Designing a nanobody against CusF

The target, the bacterial copper and silver efflux protein CusF: MQFTHTLLKALAIACISAAALAQTALPYTDGEVRKVDLSAQKITLKHGEIKNLEMPPMSMVFQVKNPALLEKIKAGDKVKFTAEQIGSALVVTDIQPAP

The starting binder, a nanobody of 119 residues: EVQLLESGGGEVQPGGSLRLSCAASGFTVRNYNLSWYRQAPGKQREWVSVIDSDGDTHYAESVKGRFTISRDNAKNTLYLQMSSLRAEDTAVYYCAKHDDNGVVYSRYWGQGTLVTVKP

Predicted structure:
Amino acid sequence: MQFTHTLLKALAIACISAAALAQTALPYTDGEVRKVDLSAQKITLKHGEIKNLEMPPMSMVFQVKNPALLEKIKAGDKVKFTAEQIGSALVVTDIQPAP
Amino acid sequence: EVQLLESGGGEVQPGGSLRLSCAASGFTVRNYNLSWYRQAPGKQREWVSVIDSDGDTHYAESVKGRFTISRDNAKNTLYLQMSSLRAEDTAVYYCAKHDDNGVVYSRYWGQGTLVTVKP
């Protein structure tokens, strides 16, 4: 009966599992905070290579959807952060002062 | 309309030098992050260098100390000065414009210029 449909569903599940694991392991990037705009929920970072985005070192503006991440961050701070692209926006998903 | 036109590629001996140019139109080079990338035969395109809108420069480790990125805002042109060239530098070189989110859309690439370092 529907053996080919069952096999197709199993393959899709396996592919999703591998992709999900890769996506949850975002690498940290070193950076320096150039500007924090709390009202716009944006941060400007001079950053090293962002490997998961294949983005070379440069200065970019990032959105921050969780403003609590910015509570201890100010211009001039050295940080480590994770980022991803959501639609057409670059989003900082985690940011911490660097030791 | 954004346009990027590379030139200056050619054949060179190991240890030689070349200067690549990227004439830009449809945008002001000073206002954007601009990069050089390269693609060797059978390889994926790799980043080489960037100059950001503040004038800061960055280089891939493989070219650091040998290549210099610069721009001439009056001529709206990006440059890559390549020195101490090696066989592994053989590639098609592309200039690229990053948008405000760091993305290089397909139309923001040049057509490329070939650099061949003779073995």
């Amino acid at each position: 009966m529907q053996f080919t449909h069952t096999l197709l569903k199993a393959l899709a599940i396996a592919c999703i599992s591998a992709a999900a694991l890769a996506q949850t392991a975002l690498p940290y990037t070193d950076g320096e905070v150039r500007k924090v705009d709390l009202s716009a929920q944006k941060i400007t970072l001079k950053h090293g290579e962002i490997k998961n985005l294949e983005m070379p070192p440069m200065s970019m503006v990032f959105q921050v959807k969780n403003p609590a991440l910015l509570e201890k961050i100010k211009a001039g701070d050295k940080v480590k952060f994770t980022a991803e692209q959501i639609g057409s926006a670059l989003v900082v998903t985690d940011i911490q002062p660097a030791p | 309309e954004v346009q990027l036109l590379e030139s200056g590629g050619g054949e060179v001996q190991p240890g030689g030098s070349l200067r690549l140019s990227c004439a830009a139109s449809g945008f002001t080079v000073r206002n954007y992050n601009l990069s050089w990338y390269r693609q060797a035969p059978g390889k994926q395109r790799e980043w080489v260098s960037v100059i950001d809108s503040d004038g800061d420069t960055h280089y891939a480790e493989s070219v650091k100390g040998r290549f210099t990125i610069s721009r001439d805002n009056a001529k709206n042109t990006l440059y890559l000065q390549m020195s101490s060239l090696r066989a592994e530098d053989t590639a098609v070189y592309y200039c690229a414009k990053h948008d405000d989110n760091g993305v290089v859309y397909s139309r923001y690439w040049g057509q490329g210029t070939l650099v061949t370092v003779k073995p």

The site centres on the target's nonpolar P56, P57 and M58, with the basic R34 and K46 nearby. Binder residues N33, W47, H58 and H98 cover the nonpolar stretch, D54 and D56 pair with the charges, and N101 reaches target S88 and L90. Numbering is sequential along each chain and follows no antibody scheme. All structures and binding outcomes here are computed, and none is measured. Each variant is made from the best design so far, called the reference, and compared with it.

What is the expected binding outcome of N to F at position 33, in CDR1?

Result: Probably diminished binding. The ring still lies against target M58 but cannot make asparagine's hydrogen bond to the backbone of target S59. The binder shifts, gaining contacts with target E54 and losing its salt bridges to R34 and K46.

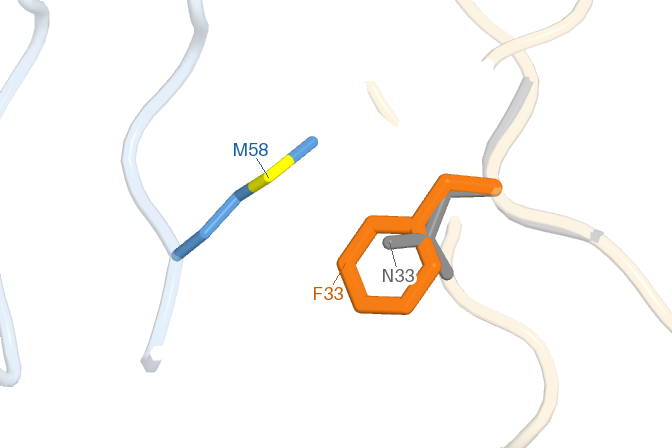
N to F at position 33 beside target M58, with the old side chain gray, the new one orange and the target blue. Here and below, any dashes link polar atoms that lie close in one sampled model; the text follows the consensus of the predictions, so the two can differ.

What does Y to K at position 32, in CDR1, do to binding?

Result: It enhances predicted binding, and this variant becomes the reference. Neither side chain steadily touches the target, so the effect seems indirect. Binder D52 and D54 gain salt bridges to target K46, and binder D100 gains a backbone hydrogen bond with target V61. Binder D52 releases target S59, and binder N101 releases target S88 and L90.

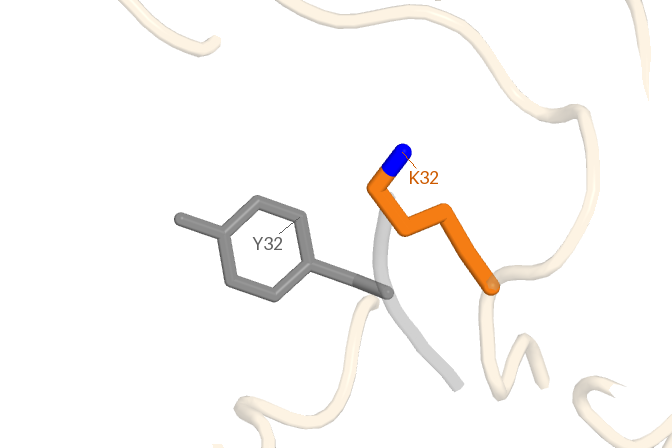
Y to K at position 32, with no target residue near enough to draw.

What is H to M at position 58, in CDR2, likely to do to binding?

Result: Likely diminish it. Histidine touches target P57, while methionine also reaches target K46 and M58. However, binder D52 and D54 lose their bridges to K46, and the backbone bond to target V61 disappears. The extra packing apparently cannot replace these polar contacts.

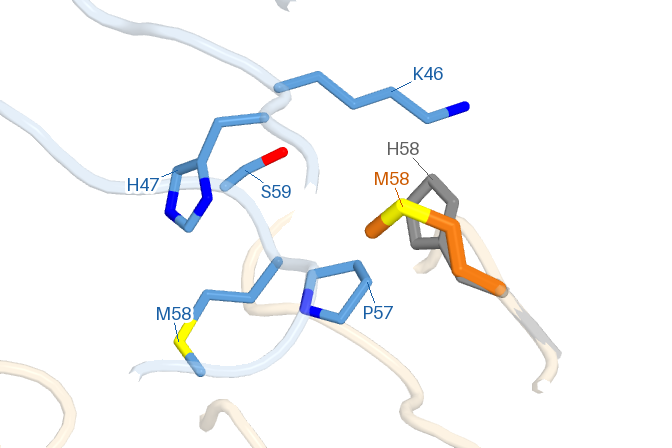
H to M at position 58, with target K46, P57 and M58.

Could V to M at position 50, D to N at position 54 and H to F at position 98 together boost affinity?

Result: No, they likely reduce it. In CDR2, M50 trades target P57 for P56 and M58, and the uncharged N54 loses the bridges to target R34 and K46. In CDR3, F98 keeps target P56 but loses M58, and the binder moves. The missing charge is a plausible cause, though no mutation is isolated here.

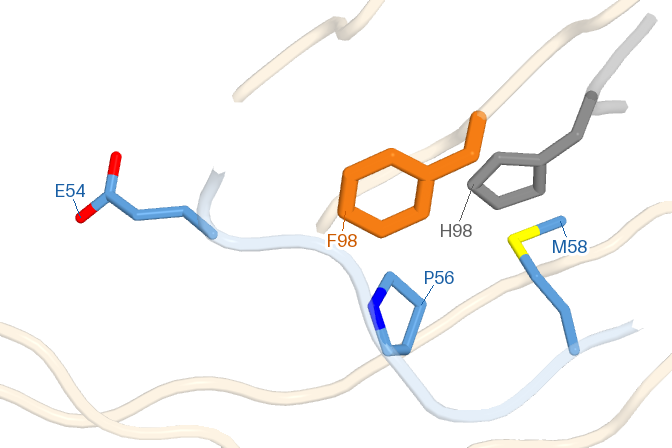
H to F at position 98, with target E54, P56 and M58.

What outcome is expected from N to Q at position 33?

Result: Probably much weaker binding. Glutamine keeps both the contact with target M58 and the hydrogen bond to target S59. Yet the binder shifts, its D52 leaves M58, and its N101 replaces D100 at target V61. Keeping the amide is not enough, which suggests that side-chain length matters.

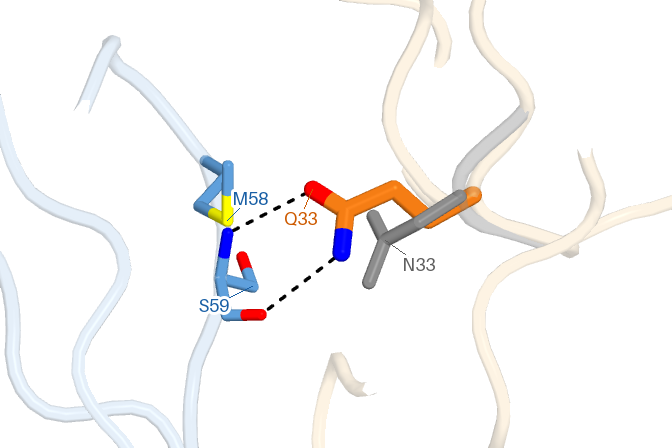
N to Q at position 33, with target M58 and S59.

How does N to M at position 33 affect binding?

Result: It impairs predicted binding. Methionine rests on target P56 and M58 but gives up the S59 hydrogen bond. The binder settles toward target E54, while its D52 and D54 lose bridges to target K46 and R34, respectively. Again, a larger residue here appears to displace CDR2.

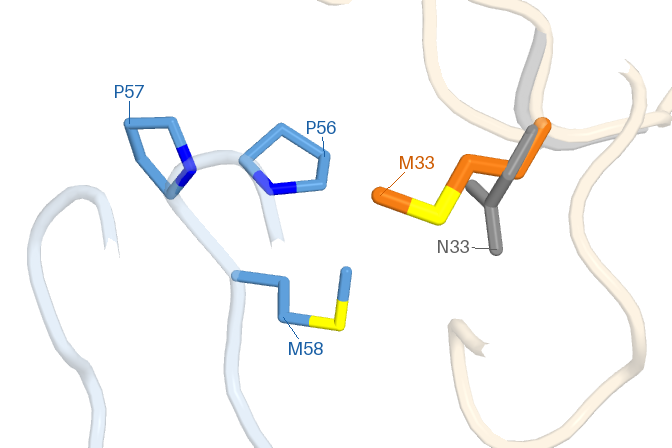
N to M at position 33, with target P56, P57 and M58.

What is D to S at position 52, in CDR2, likely to do?

Result: Likely weaken binding. Serine still touches target M58 but has no charge to pair with target K46. Binder D54 also loses K46, and binder D100 loses target V61. The two aspartates may hold the lysine in place together.

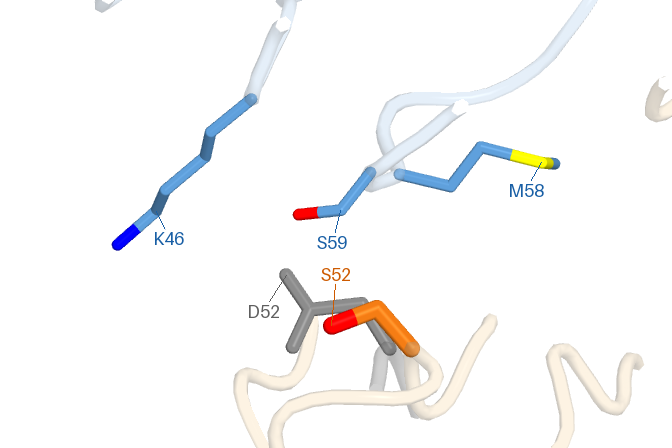
D to S at position 52, with target K46, M58 and S59.

Could K to A at position 32, N to Y at position 33 and H to D at position 98 strengthen binding?

Result: No, they likely reduce it. Position 32 still makes no steady contact. Y33 and D98 both touch target M58, but the first loses the bond to target S59 and the second loses target P56. The binder shifts and sheds salt bridges, as with other mutations at position 33, though any of the three could contribute.

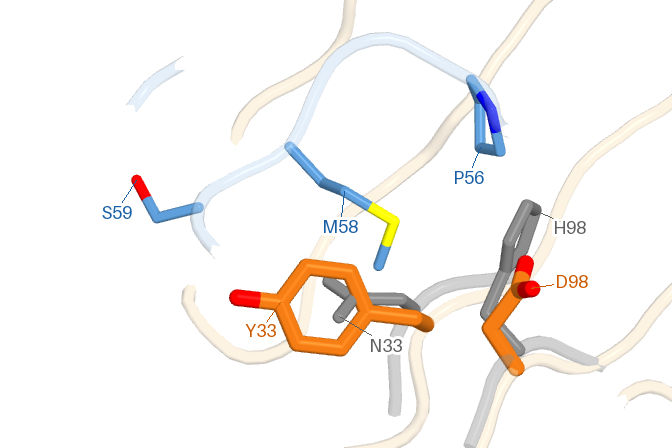
N to Y at position 33 and H to D at position 98, with target P56, M58 and S59.

What is the expected outcome of V to F at position 50?

Result: Probably about unchanged binding, so the reference stays. Valine touches target P57, whereas the ring spans P56, P57 and M58. The repositioned binder gains contacts with target E54 but loses the N33 bond to target S59 and the D52 bridge to target K46. Gains and losses seem to cancel.

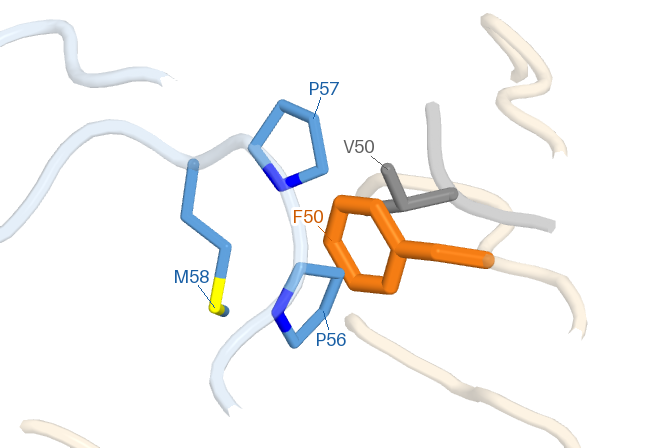
V to F at position 50, with target P56, P57 and M58.

What does G to A at position 102, in CDR3, do to binding?

Result: It greatly enhances predicted binding, and this variant becomes the reference. Glycine only grazes target M55, M58 and M60. Alanine sits against target V61 and F62 and forms a backbone hydrogen bond with L90. In the shifted complex, binder Y105 covers target M55 and M60 and binder Y37 bonds to target E54, while binder D100 releases V61. The methyl group may favor a loop shape that buries more nonpolar surface.

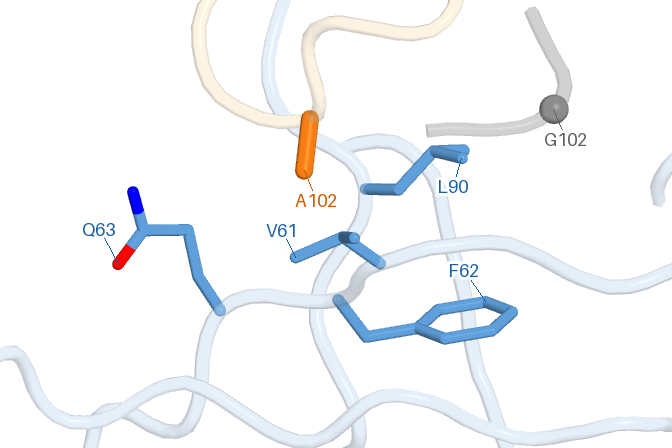
G to A at position 102, with target V61, F62, Q63 and L90.

What is D to K at position 52 likely to do to binding?

Result: Likely diminish it. Aspartate pairs with target K46 and lies against M58, but lysine hardly reaches either. Binder D54 also loses K46, and binder N33 loses target S59. Together with the serine variant, this points to a need for negative charge here.

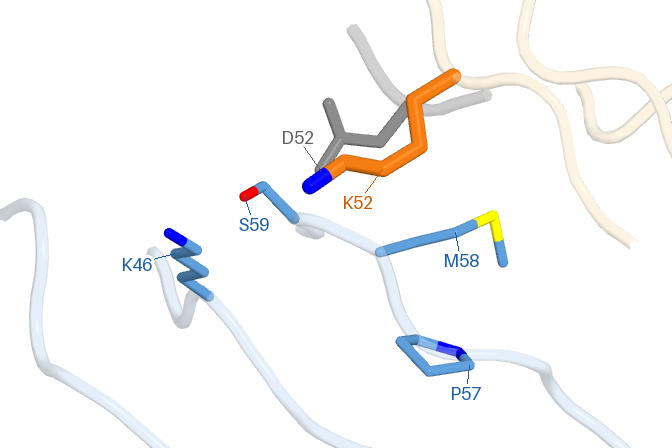
D to K at position 52, with target K46, P57, M58 and S59.

Could H to D at position 98, A to L at position 102 and Y to T at position 105 boost affinity?

Result: No, they likely reduce it sharply. D98 loses target P56, and L102 lacks alanine's close fit with target V61, F62 and L90. T105 gives up tyrosine's packing against target M55, M60 and L90 and its backbone bonds to Q85 and S88. Binder R107 also releases target L53 and E54. Much of CDR3 loosens, and no single mutation can be blamed.

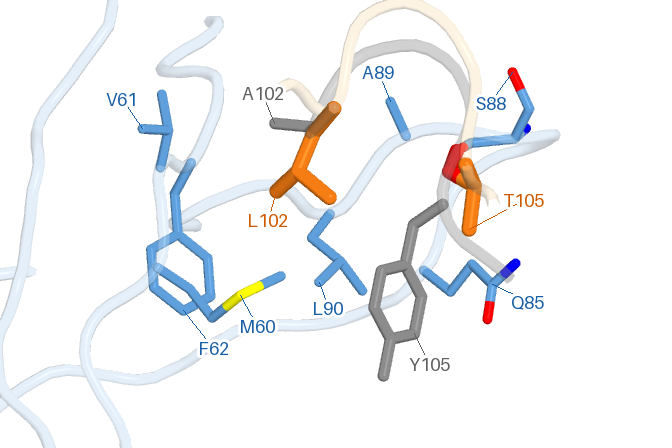
A to L at position 102 and Y to T at position 105, with target M60, V61, F62, Q85, S88 and L90.

What outcome is expected from D to I at position 99, in CDR3?

Result: Probably little change in binding, and the reference stays. Both residues merely brush target M60, although binder D100 now rests against it. Position 99 appears to contribute little directly.

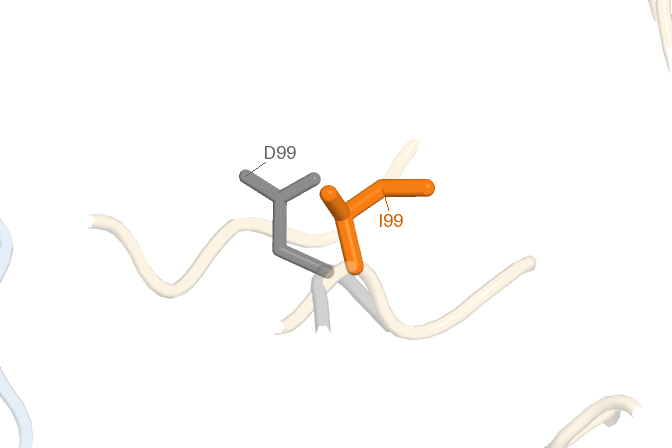
D to I at position 99, with no target residue near enough to draw.

How do V to M at position 50, V to I at position 104 and R to A at position 107 affect binding?

Result: They severely impair predicted binding. M50 trades target P57 for M58. In CDR3, I104 moves onto target S88, while A107 cannot make arginine's hydrogen bonds to the backbone of target L53 and E54. The binder shifts, and its framework residues Y37 and W47 lose their bonds to target E54 and E49. The share of each mutation is unknown.

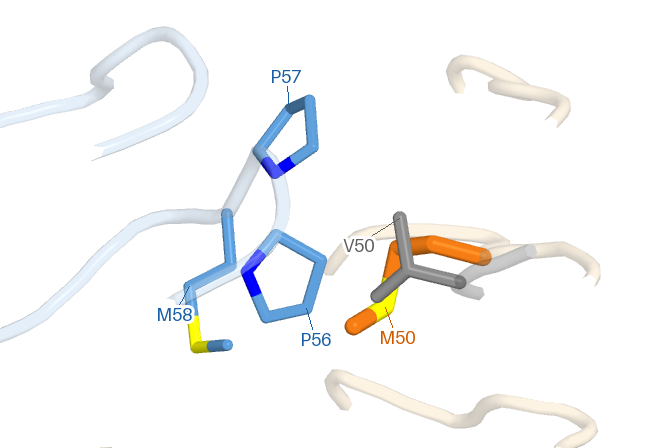
V to M at position 50, with target P56, P57 and M58.

What is S to N at position 35, in CDR1, likely to do?

Result: Likely weaken binding greatly. Either residue only skims target P56. Binder D56 gains packing against target K46, but binder Y37 and W47 lose their bonds to target E54 and E49. The larger side chain may disturb these neighbors, since its own contacts do not explain the drop.

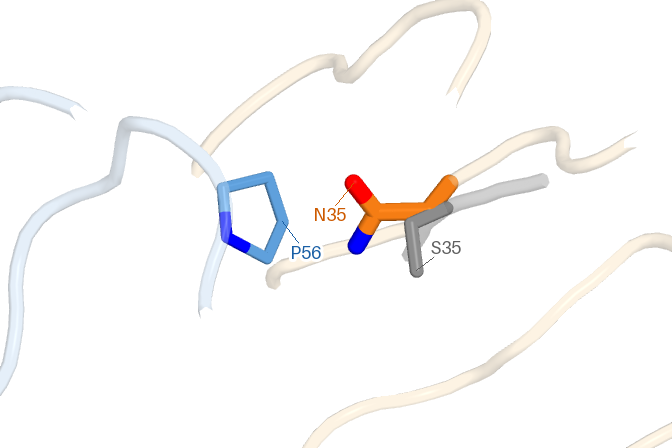
S to N at position 35, with target P56.

Could D to G at position 100, N to D at position 101 and A to G at position 102 strengthen binding?

Result: Yes, they likely do, and this variant becomes the reference. Position 100 stays at the edge of target M60. Position 101, previously without a steady partner, bonds through its backbone to target K42. G102 exchanges alanine's contacts for a backbone bond to target Q63, and binder V104 settles on target S88. The glycines may let the loop present its backbone better, but the gain belongs to all three mutations together.

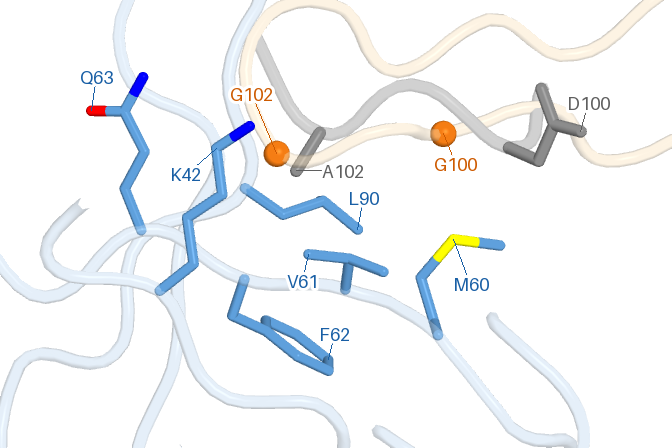
D to G at position 100 and A to G at position 102, with target K42, M60, V61 and Q63.

What is the expected binding outcome of V to Y at position 50?

Result: Probably greatly diminished binding. Tyrosine adds target M58 to valine's contacts with P56 and P57, but binder D52 loses M58 and binder D54 loses target K46. Phenylalanine is tolerated in an earlier reference, so size alone is an unlikely cause. The hydroxyl group or the changed surroundings may matter.

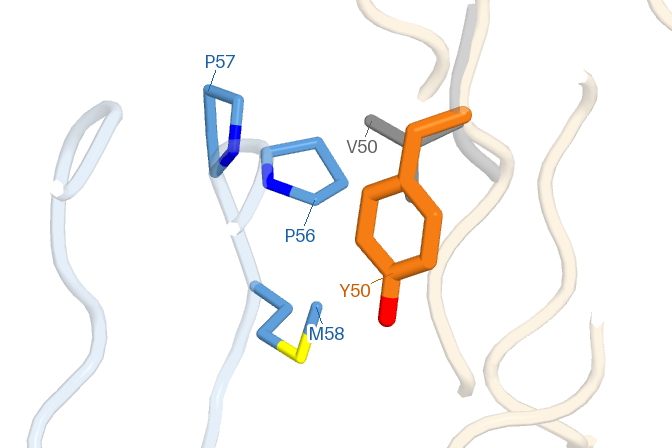
V to Y at position 50, with target P56, P57 and M58.

The best design overall is the last reference: EVQLLESGGGEVQPGGSLRLSCAASGFTVRNKNLSWYRQAPGKQREWVSVIDSDGDTHYAESVKGRFTISRDNAKNTLYLQMSSLRAEDTAVYYCAKHDGDGVVYSRYWGQGTLVTVKP

It carries Y to K at position 32, D to G at position 100 and N to D at position 101, with position 102 back to glycine. It is predicted to bind far better than the starting binder, and its interface is modelled with confidence.

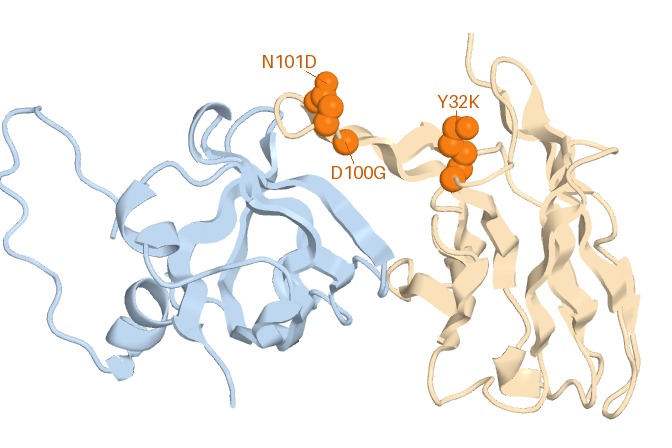
The final complex, with the target pale blue, the binder pale orange and the side chains that differ from the start as orange spheres.

Against CusF, the predictions favor aspartates at binder positions 52, 54 and 56 facing target K46, with D54 also reaching R34. They favor covering target P56, P57 and M58 with binder W47, V50, H58 and H98, alongside a short asparagine at position 33 that bonds to target S59. Lysine is preferred to tyrosine at position 32, apparently indirectly. In CDR3, they favor a small residue at 102, backbone hydrogen bonds along the loop, and Y105 over target M55, M60 and L90. Binder Y37, W47 and R107 add hydrogen bonds to the target loop holding E49, L53 and E54.

The predictions argue against enlarging position 33 or 35, removing the CDR2 charges, and placing tyrosine at 50 or methionine at 58. Combinations that remove Y105 or R107 also fare poorly. In these models, added nonpolar contact brings no gain when it costs the salt bridges.